# Mutating a minibinder against a collagen-like protein from Aquimarina

The target, a collagen-like protein from Aquimarina (possibly one domain of it): MSFIVLSCEGEDGAIGPQGEQGLQGNTGESGTANIIYSEWINTGLSDNITSVNTSFTFDAPEINAEILNSGIILVYGRFFDTNNGIRVYQLPITVGVGSTRLSYLFNASSGKIEVRINSAEIIGTNDFLQQYRYVIIPQDQASKSSLDYTKMSYQEIKNILEIPFE

The starting binder, 78 residues long: DVRVILVIQNNSLDYGEGDYEISLVIELNPGTSESVVFTIELASVKVESEEEAEELREQIEEYERLAEEIREELERLQ

Here is the predicted structure of the unmutated complex.
């Protein structure tokens, strides 16, 4: 089972730049003015993935050389459960189901984030992490805070960024 | 029906140096109107050497066995 660390760069999927900045959270309080988040993004993956590896790419136009060199990029995937609400997981993450491990990894490059899914068996339907959201924290914002954004829960991140309900 | 998911958060390519959090997500009757989900935290592990990385890999194998035992027992109780 292989992982790509949060800040790693990797190979890109071939999708053009058209990602969306998330909601504007600039209230002038607490120093979060430069933090950017996306809407929840669908994968575009097939309903029948016939390989042990797959990937998809989404636009993140806010990612430039400065962000890649010194910023923080957080990626979350979510699962919808009819009775238990939404479960959100931060990438990278490895999950084991039965005897099979499934890894959700990401890499970033200028203007893009690629999510890769690796499995020991044919993936089939991607029915776990169905939608993705990224958060970008520039260096000047990260250095002003005593918070380690990479270790905060999604709920804590959501509260600080005033991300609306899903 | 029972599904047990072993979750390894902040995992590196080969379980190199870093901080890891390991948990189980247990799903009862997944995908139905009666599904229930709960999480059991298993460990927080800091890896600073290759020896510790090997210990973590062995620990994860133990957790995989635990996950299957839990799944089997819960299926039996349903």
């Amino acid at each position: 089972m292989s992982f790509i660390v949060l800040s790693c760069e990797g190979e890109d999927g071939a999708i053009g730049p058209q990602g969306e900045q998330g909601l504007q959270g600039n209230t002038g309080e607490s120093g979060t003015a430069n933090i950017i988040y996306s809407e929840w993004i669908n994968t575009g993956l097939s309903d029948n993935i016939t390989s042990v590896n797959t990937s998809f790419t989404f636009d993140a136009p806010e990612i430039n050389a400065e962000i890649l060199n010194s910023g923080i990029i957080l990626v979350y995937g979510r699962f919808f459960d009819t009775n238990n609400g939404i479960r959100v997981y931060q990438l990278p993450i490895t999950v084991g189901v039965g005897s099979t491990r499934l890894s959700y990894l990401f890499n970033a490059s200028s203007g893009k984030i690629e999510v890769r899914i690796n499995s020991a068996e044919i993936i089939g339907t991607n029915d776990f992490l169905q939608q993705y959201r990224y958060v970008i924290i520039p260096q000047d914002q990260a250095s002003k805070s005593s918070l380690d954004y990479t270790k905060m829960s999604y709920q804590e991140i959501k509260n600080i960024l005033e991300i609306p309900f899903e | 029906d029972v599904r047990v998911i072993l979750v390894i958060q902040n995992n590196s390519l080969d379980y190199g140096e870093g901080d890891y959090e390991i948990s189980l997500v247990i799903e009862l009757n997944p995908g139905t109107s009666e599904s229930v989900v709960f999480t059991i935290e298993l460990a927080s592990v800091k890896v600073e050497s290759e020896e510790e990385a090997e210990e973590l890999r062995e620990q994860i194998e133990e957790y995989e066995r635990l996950a299957e035992e839990i799944r089997e027992e819960l299926e039996r109780l349903q």

The site consisted mainly of target strands and loops. The binder's first strand made backbone hydrogen bonds with target T94 and G96, and laid side chains against target Y89, I93, V95 and V97. Around this largely nonpolar patch, target R87, R101 and K151 formed salt bridges with the binder.

All structures and binding effects described here were computed, and none was measured in a laboratory. Each variant was made from the baseline, meaning the best design up to that point.

Variant 1. The binder was mutated from N to V at position 11 and from L to R at position 13, both in a loop. N11 had hydrogen-bonded to target T94, while L13 had no lasting contact. Compared with the baseline, the pair produced equivalent predicted binding and was not kept. V11 only grazed target T150 and K151, and R13 found no partner. The binder shifted and exchanged contacts elsewhere, so gains may have offset losses.

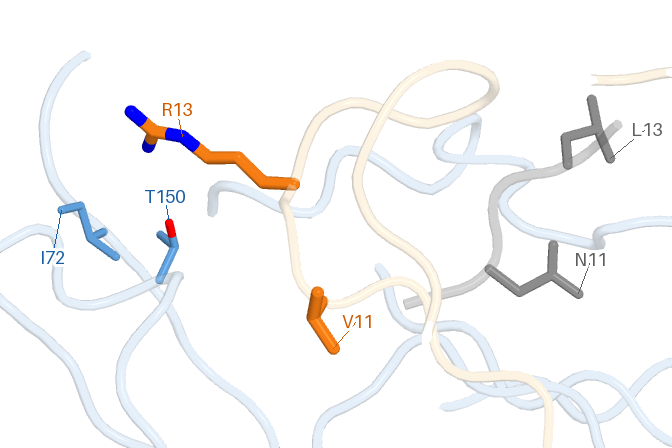
N to V at position 11 and L to R at position 13, near target I72 and T150, with old side chains gray, new ones orange and target residues blue. The close-ups each come from a single predicted structure, whose polar contacts are dashed; a bond that most other predictions lack is treated as absent in the text.

Variant 2. V to G at position 7, in the first strand, came with I to Y at position 60, in the helix. V7 had rested on target Y89 and I93, and I60 had just brushed target R101. In the model, the mutations appeared to compromise binding severely, and they were dropped. The binder could not be placed reliably. Glycine removes a nonpolar side chain and tends to destabilize strands, a plausible cause, although Y60 may have contributed.

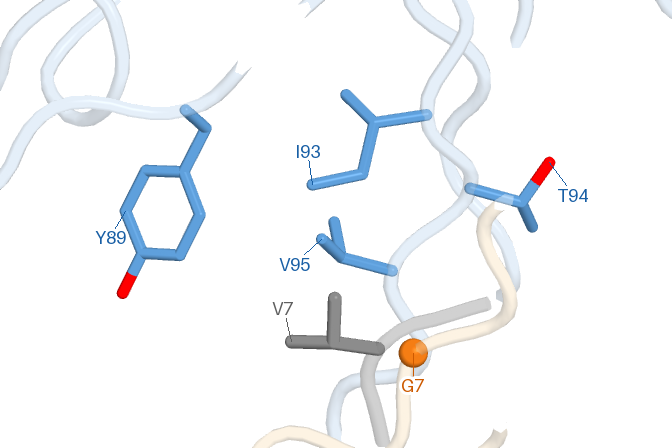
V to G at position 7, overlaid on the earlier pose, with target Y89, I93, T94 and V95.

Variant 3. The mutations were I to L at position 5, in the first strand, and Y to H at loop position 15. I5 had touched target V95 and V97, and Y15 had hydrogen-bonded to target R101. This variant was predicted to engage the target about as strongly as the baseline, which stayed unchanged. In a shifted pose, L5 met target V97 and F128, while H15 made no steady contact. One set of nonpolar contacts probably stood in for another.

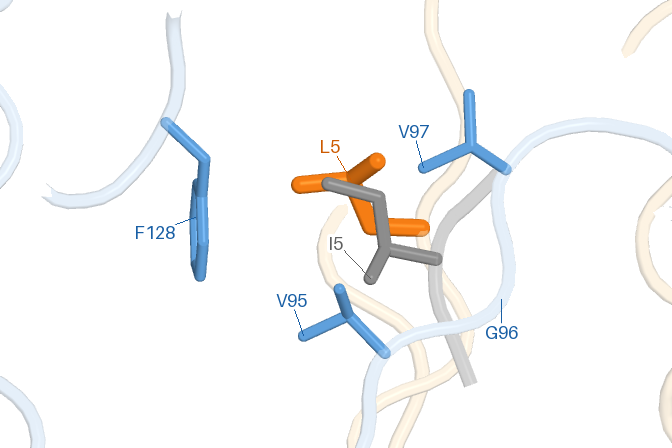
I to L at position 5, with target V95, G96, V97 and F128.

Variant 4. I to Y at position 5 and Y to F at position 15 replaced the same two residues, one lying on target V95 and V97, the other bonded to target R101. The pair produced tighter predicted binding and became the baseline. Y5 hydrogen-bonded to target R87 and lay against G96, and F15 touched target T94. Binder E64 also gained contacts with target V97 and G98, though binder E27 approached the like-charged target D81. Tyrosine may suit position 5 by offering both a ring for packing and a hydroxyl, but neither mutation was tested alone.

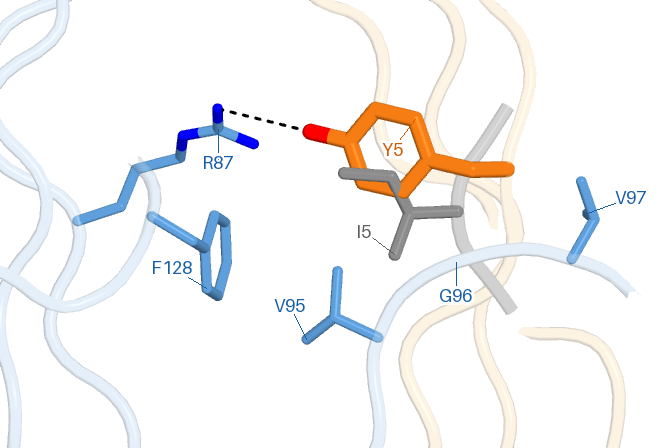
I to Y at position 5, with target R87, V95, G96, V97 and F128.

Variant 5. S to E at position 12 and E to P at position 17 altered two loop residues that lacked any stable target contact. The mutations appeared to boost modelled binding, and both were carried forward. E12 leaned on target P92, while P17 remained without a partner. The new contact or a loop stiffened by proline could have been responsible.

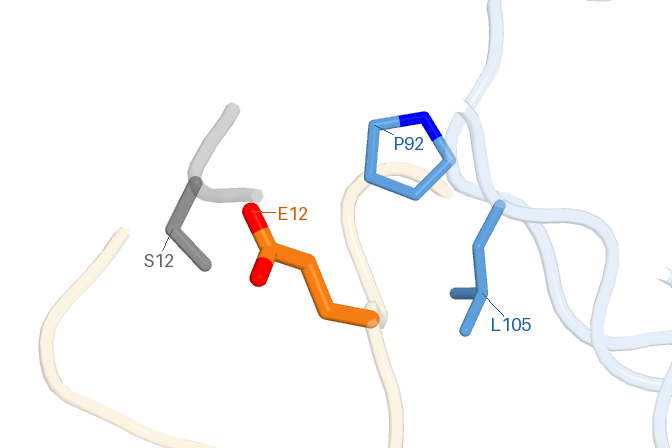
S to E at position 12, with target P92 and L105.

Variant 6. I to T at position 8 was paired with E to V at position 12. In the first strand, I8 had held target T94 through both backbone and side chain, and E12 had touched target P92. The variant was predicted to engage the target less strongly than the baseline and was set aside. T8 kept only the backbone bond, V12 scarcely reached target P92, and binder N11 lost its hold on target T94. Thinner packing around that threonine was a likely cost.

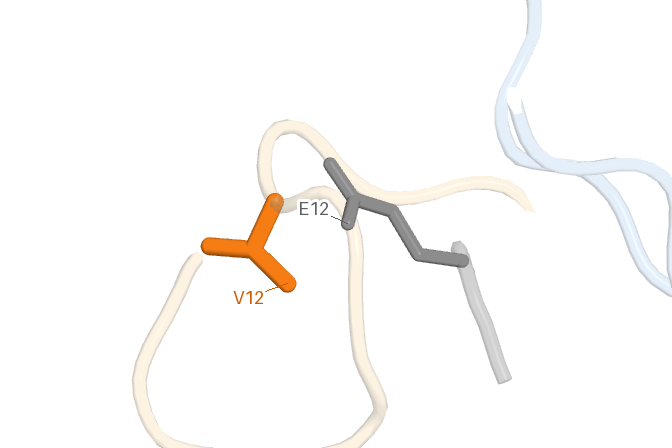
E to V at position 12, with no target residue near enough to be drawn.

Variant 7. The single mutation was E to W at position 64, in the helix. E64 had touched target V97, hydrogen-bonded to the backbone of target G98 and formed a salt bridge with target R101. Against the baseline, it produced looser computed binding and was rejected. W64 kept the hydrogen bond and lay on target G98 and S99, but the pose moved and the salt bridge disappeared. Bulk apparently could not make up for the missing charge.

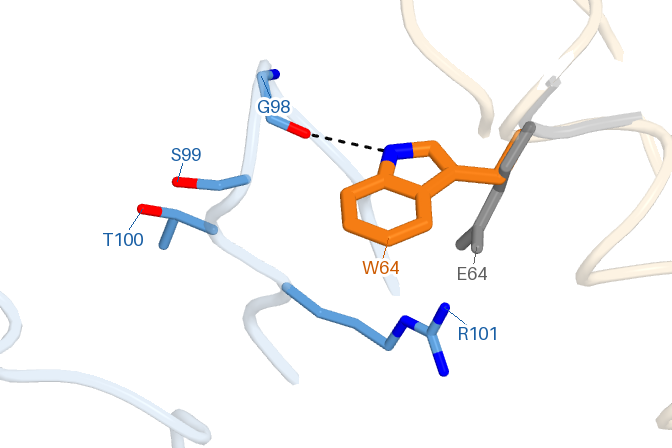
E to W at position 64, with target G98, S99, T100 and R101.

Variant 8. I to V at position 8 accompanied V to M at position 37, in the third strand. I8 had packed against and bonded to target T94, and V37 had touched target N84. The pair appeared to compromise predicted binding greatly and was discarded. The binder shifted, M37 lay against target R87, and V8 retained just its backbone bond. As in variant 6, a smaller residue at position 8 lost the packing on target T94, suggesting that isoleucine mattered, though both variants carried a second mutation.

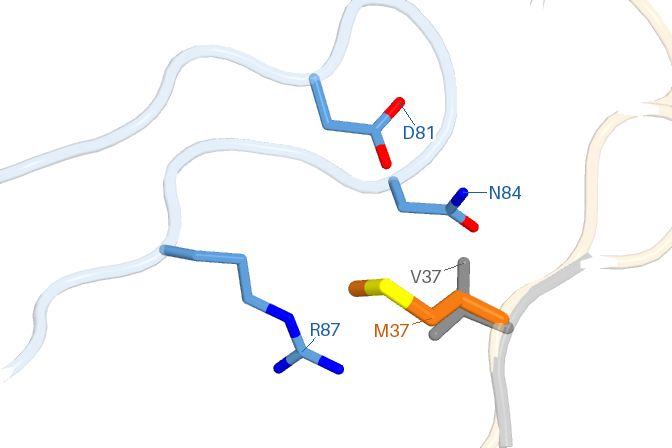
V to M at position 37, with target D81, N84 and R87.

Variant 9. E to D at position 64 shortened the acidic side chain that had contacted target V97, G98 and R101. This variant was predicted to engage the target more strongly than the baseline, and replaced it. D64 kept all three interactions, while binder E12 left target P92, so the contacts did not explain the gain. Aspartate has one fewer rotatable bond and may have cost less to hold in place.

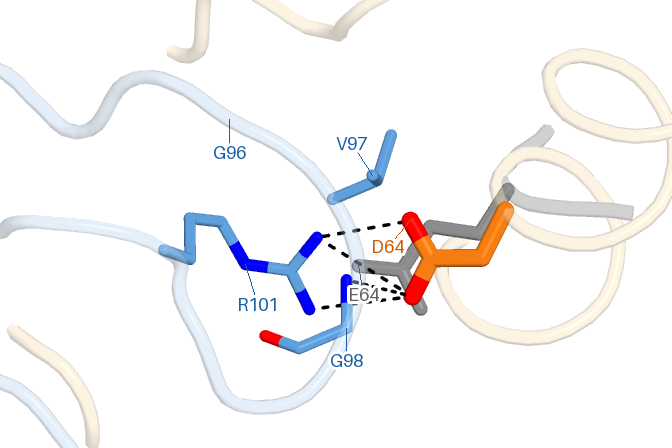
E to D at position 64, with target G96, V97, G98 and R101.

Variant 10. V to G at position 37 was combined with D to M at position 64. V37 had rested on target N84, and D64 had engaged target V97, G98 and R101. The result was far looser predicted binding, and the baseline stood. G37 made a backbone hydrogen bond to target N84, and M64 spread over target G96, S99, T100 and R101 without the former polar bonds. In the altered pose, binder Y5 also lost target R87. Both the missing acid and a more flexible strand may have hurt.

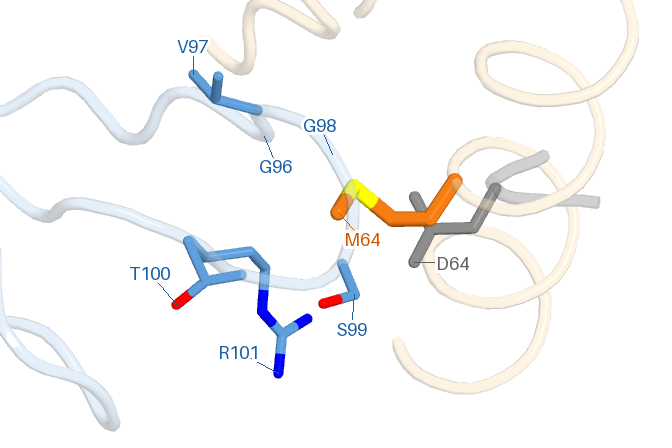
D to M at position 64, with target G96 through R101.

Variant 11. D to S at position 64 put a small, neutral polar group where aspartate had met target V97, G98 and R101. In the model, it appeared to compromise binding heavily and was not retained. S64 only skimmed those three residues. Binder E61 picked up a salt bridge to target R101, which suggested that a nearby charge could not replace the full set of contacts at position 64.

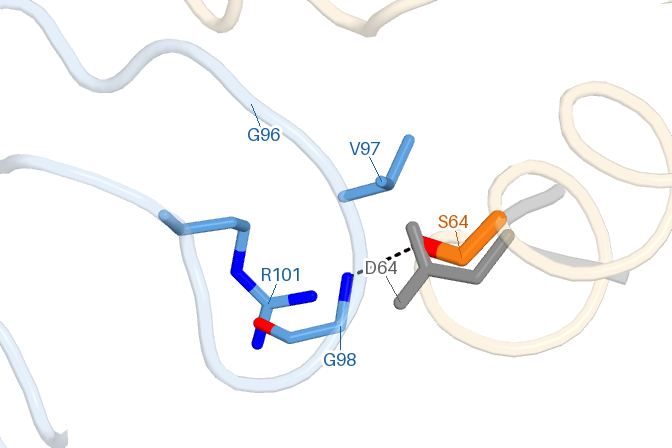
D to S at position 64, with target G96, V97, G98 and R101.

Variant 12. The mutation was S to N at loop position 35. S35 had hydrogen-bonded to target D81 and N84 and, through its backbone, to target N83 and N84. The variant was predicted to engage the target about as strongly as the baseline, so serine stayed. N35 kept only the backbone bond to target N83. The lost bonds may have been worth little, as is common where water competes for polar groups.

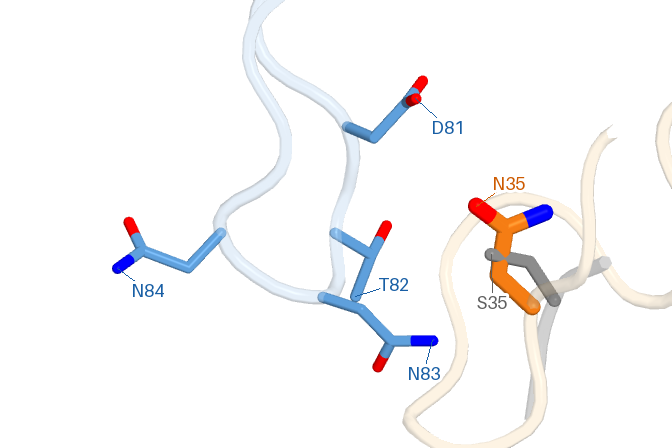
S to N at position 35, with target D81, T82, N83 and N84.

Variant 13. Q to P at position 9, in the first strand, came with D to E at position 64. Q9 had bonded to the backbone of target Q90 and touched I93, and D64 had held target V97, G98 and R101. Together they produced much looser computed binding, and neither was kept. P9 made only glancing contact, E64 retained just the salt bridge, and binder N10 switched its backbone pairing from target P92 to T94. Proline, which lacks an amide hydrogen, probably disturbed the strand, adding to the disadvantage of glutamate seen in variant 9.

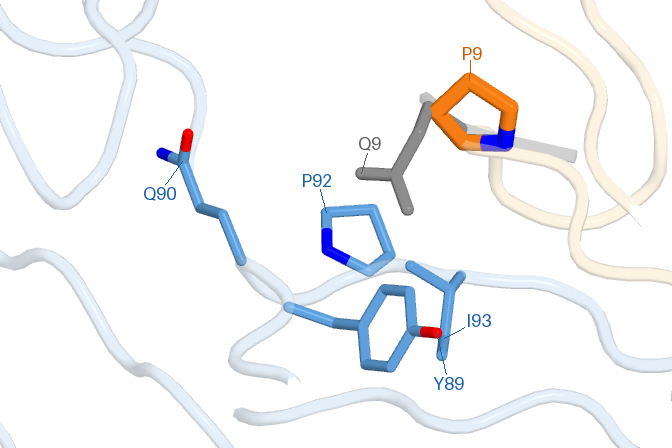
Q to P at position 9, with target Y89, Q90, P92 and I93.

Variant 14. L to T at position 6 and N to F at position 10 changed residues in and just after the first strand. Their backbones had paired with target G96 and P92, respectively. The mutations appeared to weaken predicted binding sharply and were dropped. No dependable pose emerged, so the contacts could not show which mutation was responsible, or why.

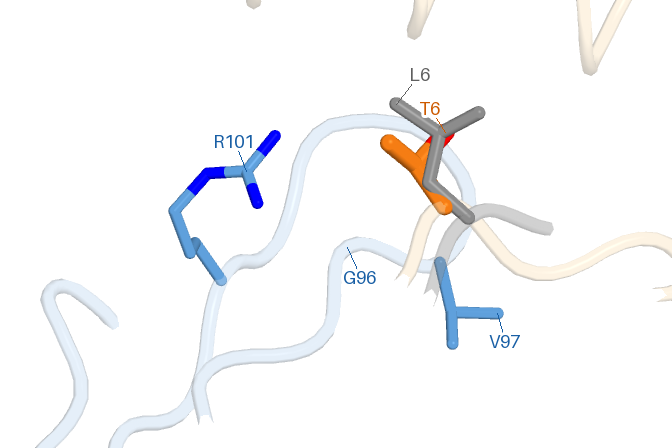
L to T at position 6, with target G96, V97 and R101.

Variant 15. Y to H at position 5 was joined by I to H at position 8. Y5 had bonded to target R87 and covered V95 and G96, while I8 had gripped target T94. The variant was predicted to engage the target far less strongly than the baseline and was rejected. Its placement was too uncertain to assign contacts. Two polar histidines may have fitted poorly where the strand had relied on packing.

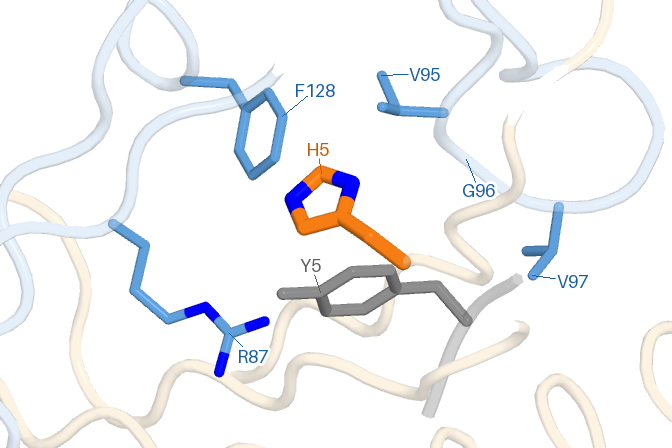
Y to H at position 5, with target R87, V95, G96, V97 and F128.

The best design overall was variant 9: DVRVYLVIQNNELDFGPGDYEISLVIELNPGTSESVVFTIELASVKVESEEEAEELREQIEEYDRLAEEIREELERLQ

It carried I to Y at position 5, S to E at position 12, Y to F at position 15, E to P at position 17 and E to D at position 64. Its interface was modelled with confidence, and its predicted binding was far better than that of the starting binder.

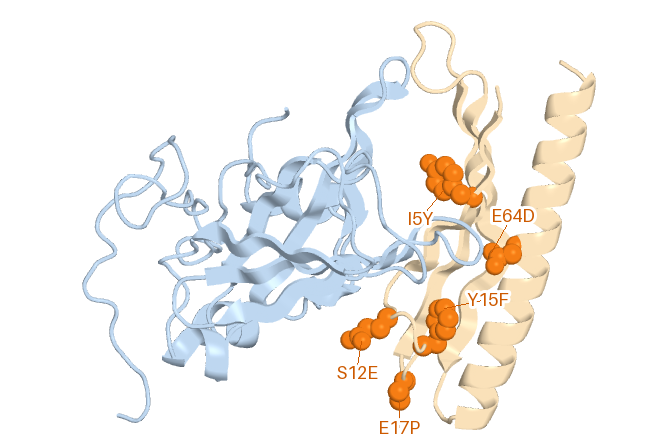
The final complex, with the target pale blue, the binder pale orange and the side chains that differ from the start as orange spheres.

The predictions favored a binder whose positions 6, 8 and 10 paired with the backbone of target G96, T94 and P92. Along that stretch they favored tyrosine at 5, reaching target R87, and branched nonpolar side chains: valine at 7 against target Y89, I93 and V95, and isoleucine at 8 against target T94. Variants that put glycine, proline, threonine or histidine into this strand, shortened I8 or replaced V37 fared worse, although each held two mutations.

The clearest preference was at binder position 64, where a short acid met target V97, G98 and R101 at once. Glutamate served less well there, and the predictions argued against uncharged replacements, large or small. Binder loop positions 11, 13 and 35 tolerated the substitutions tried, with no predicted benefit.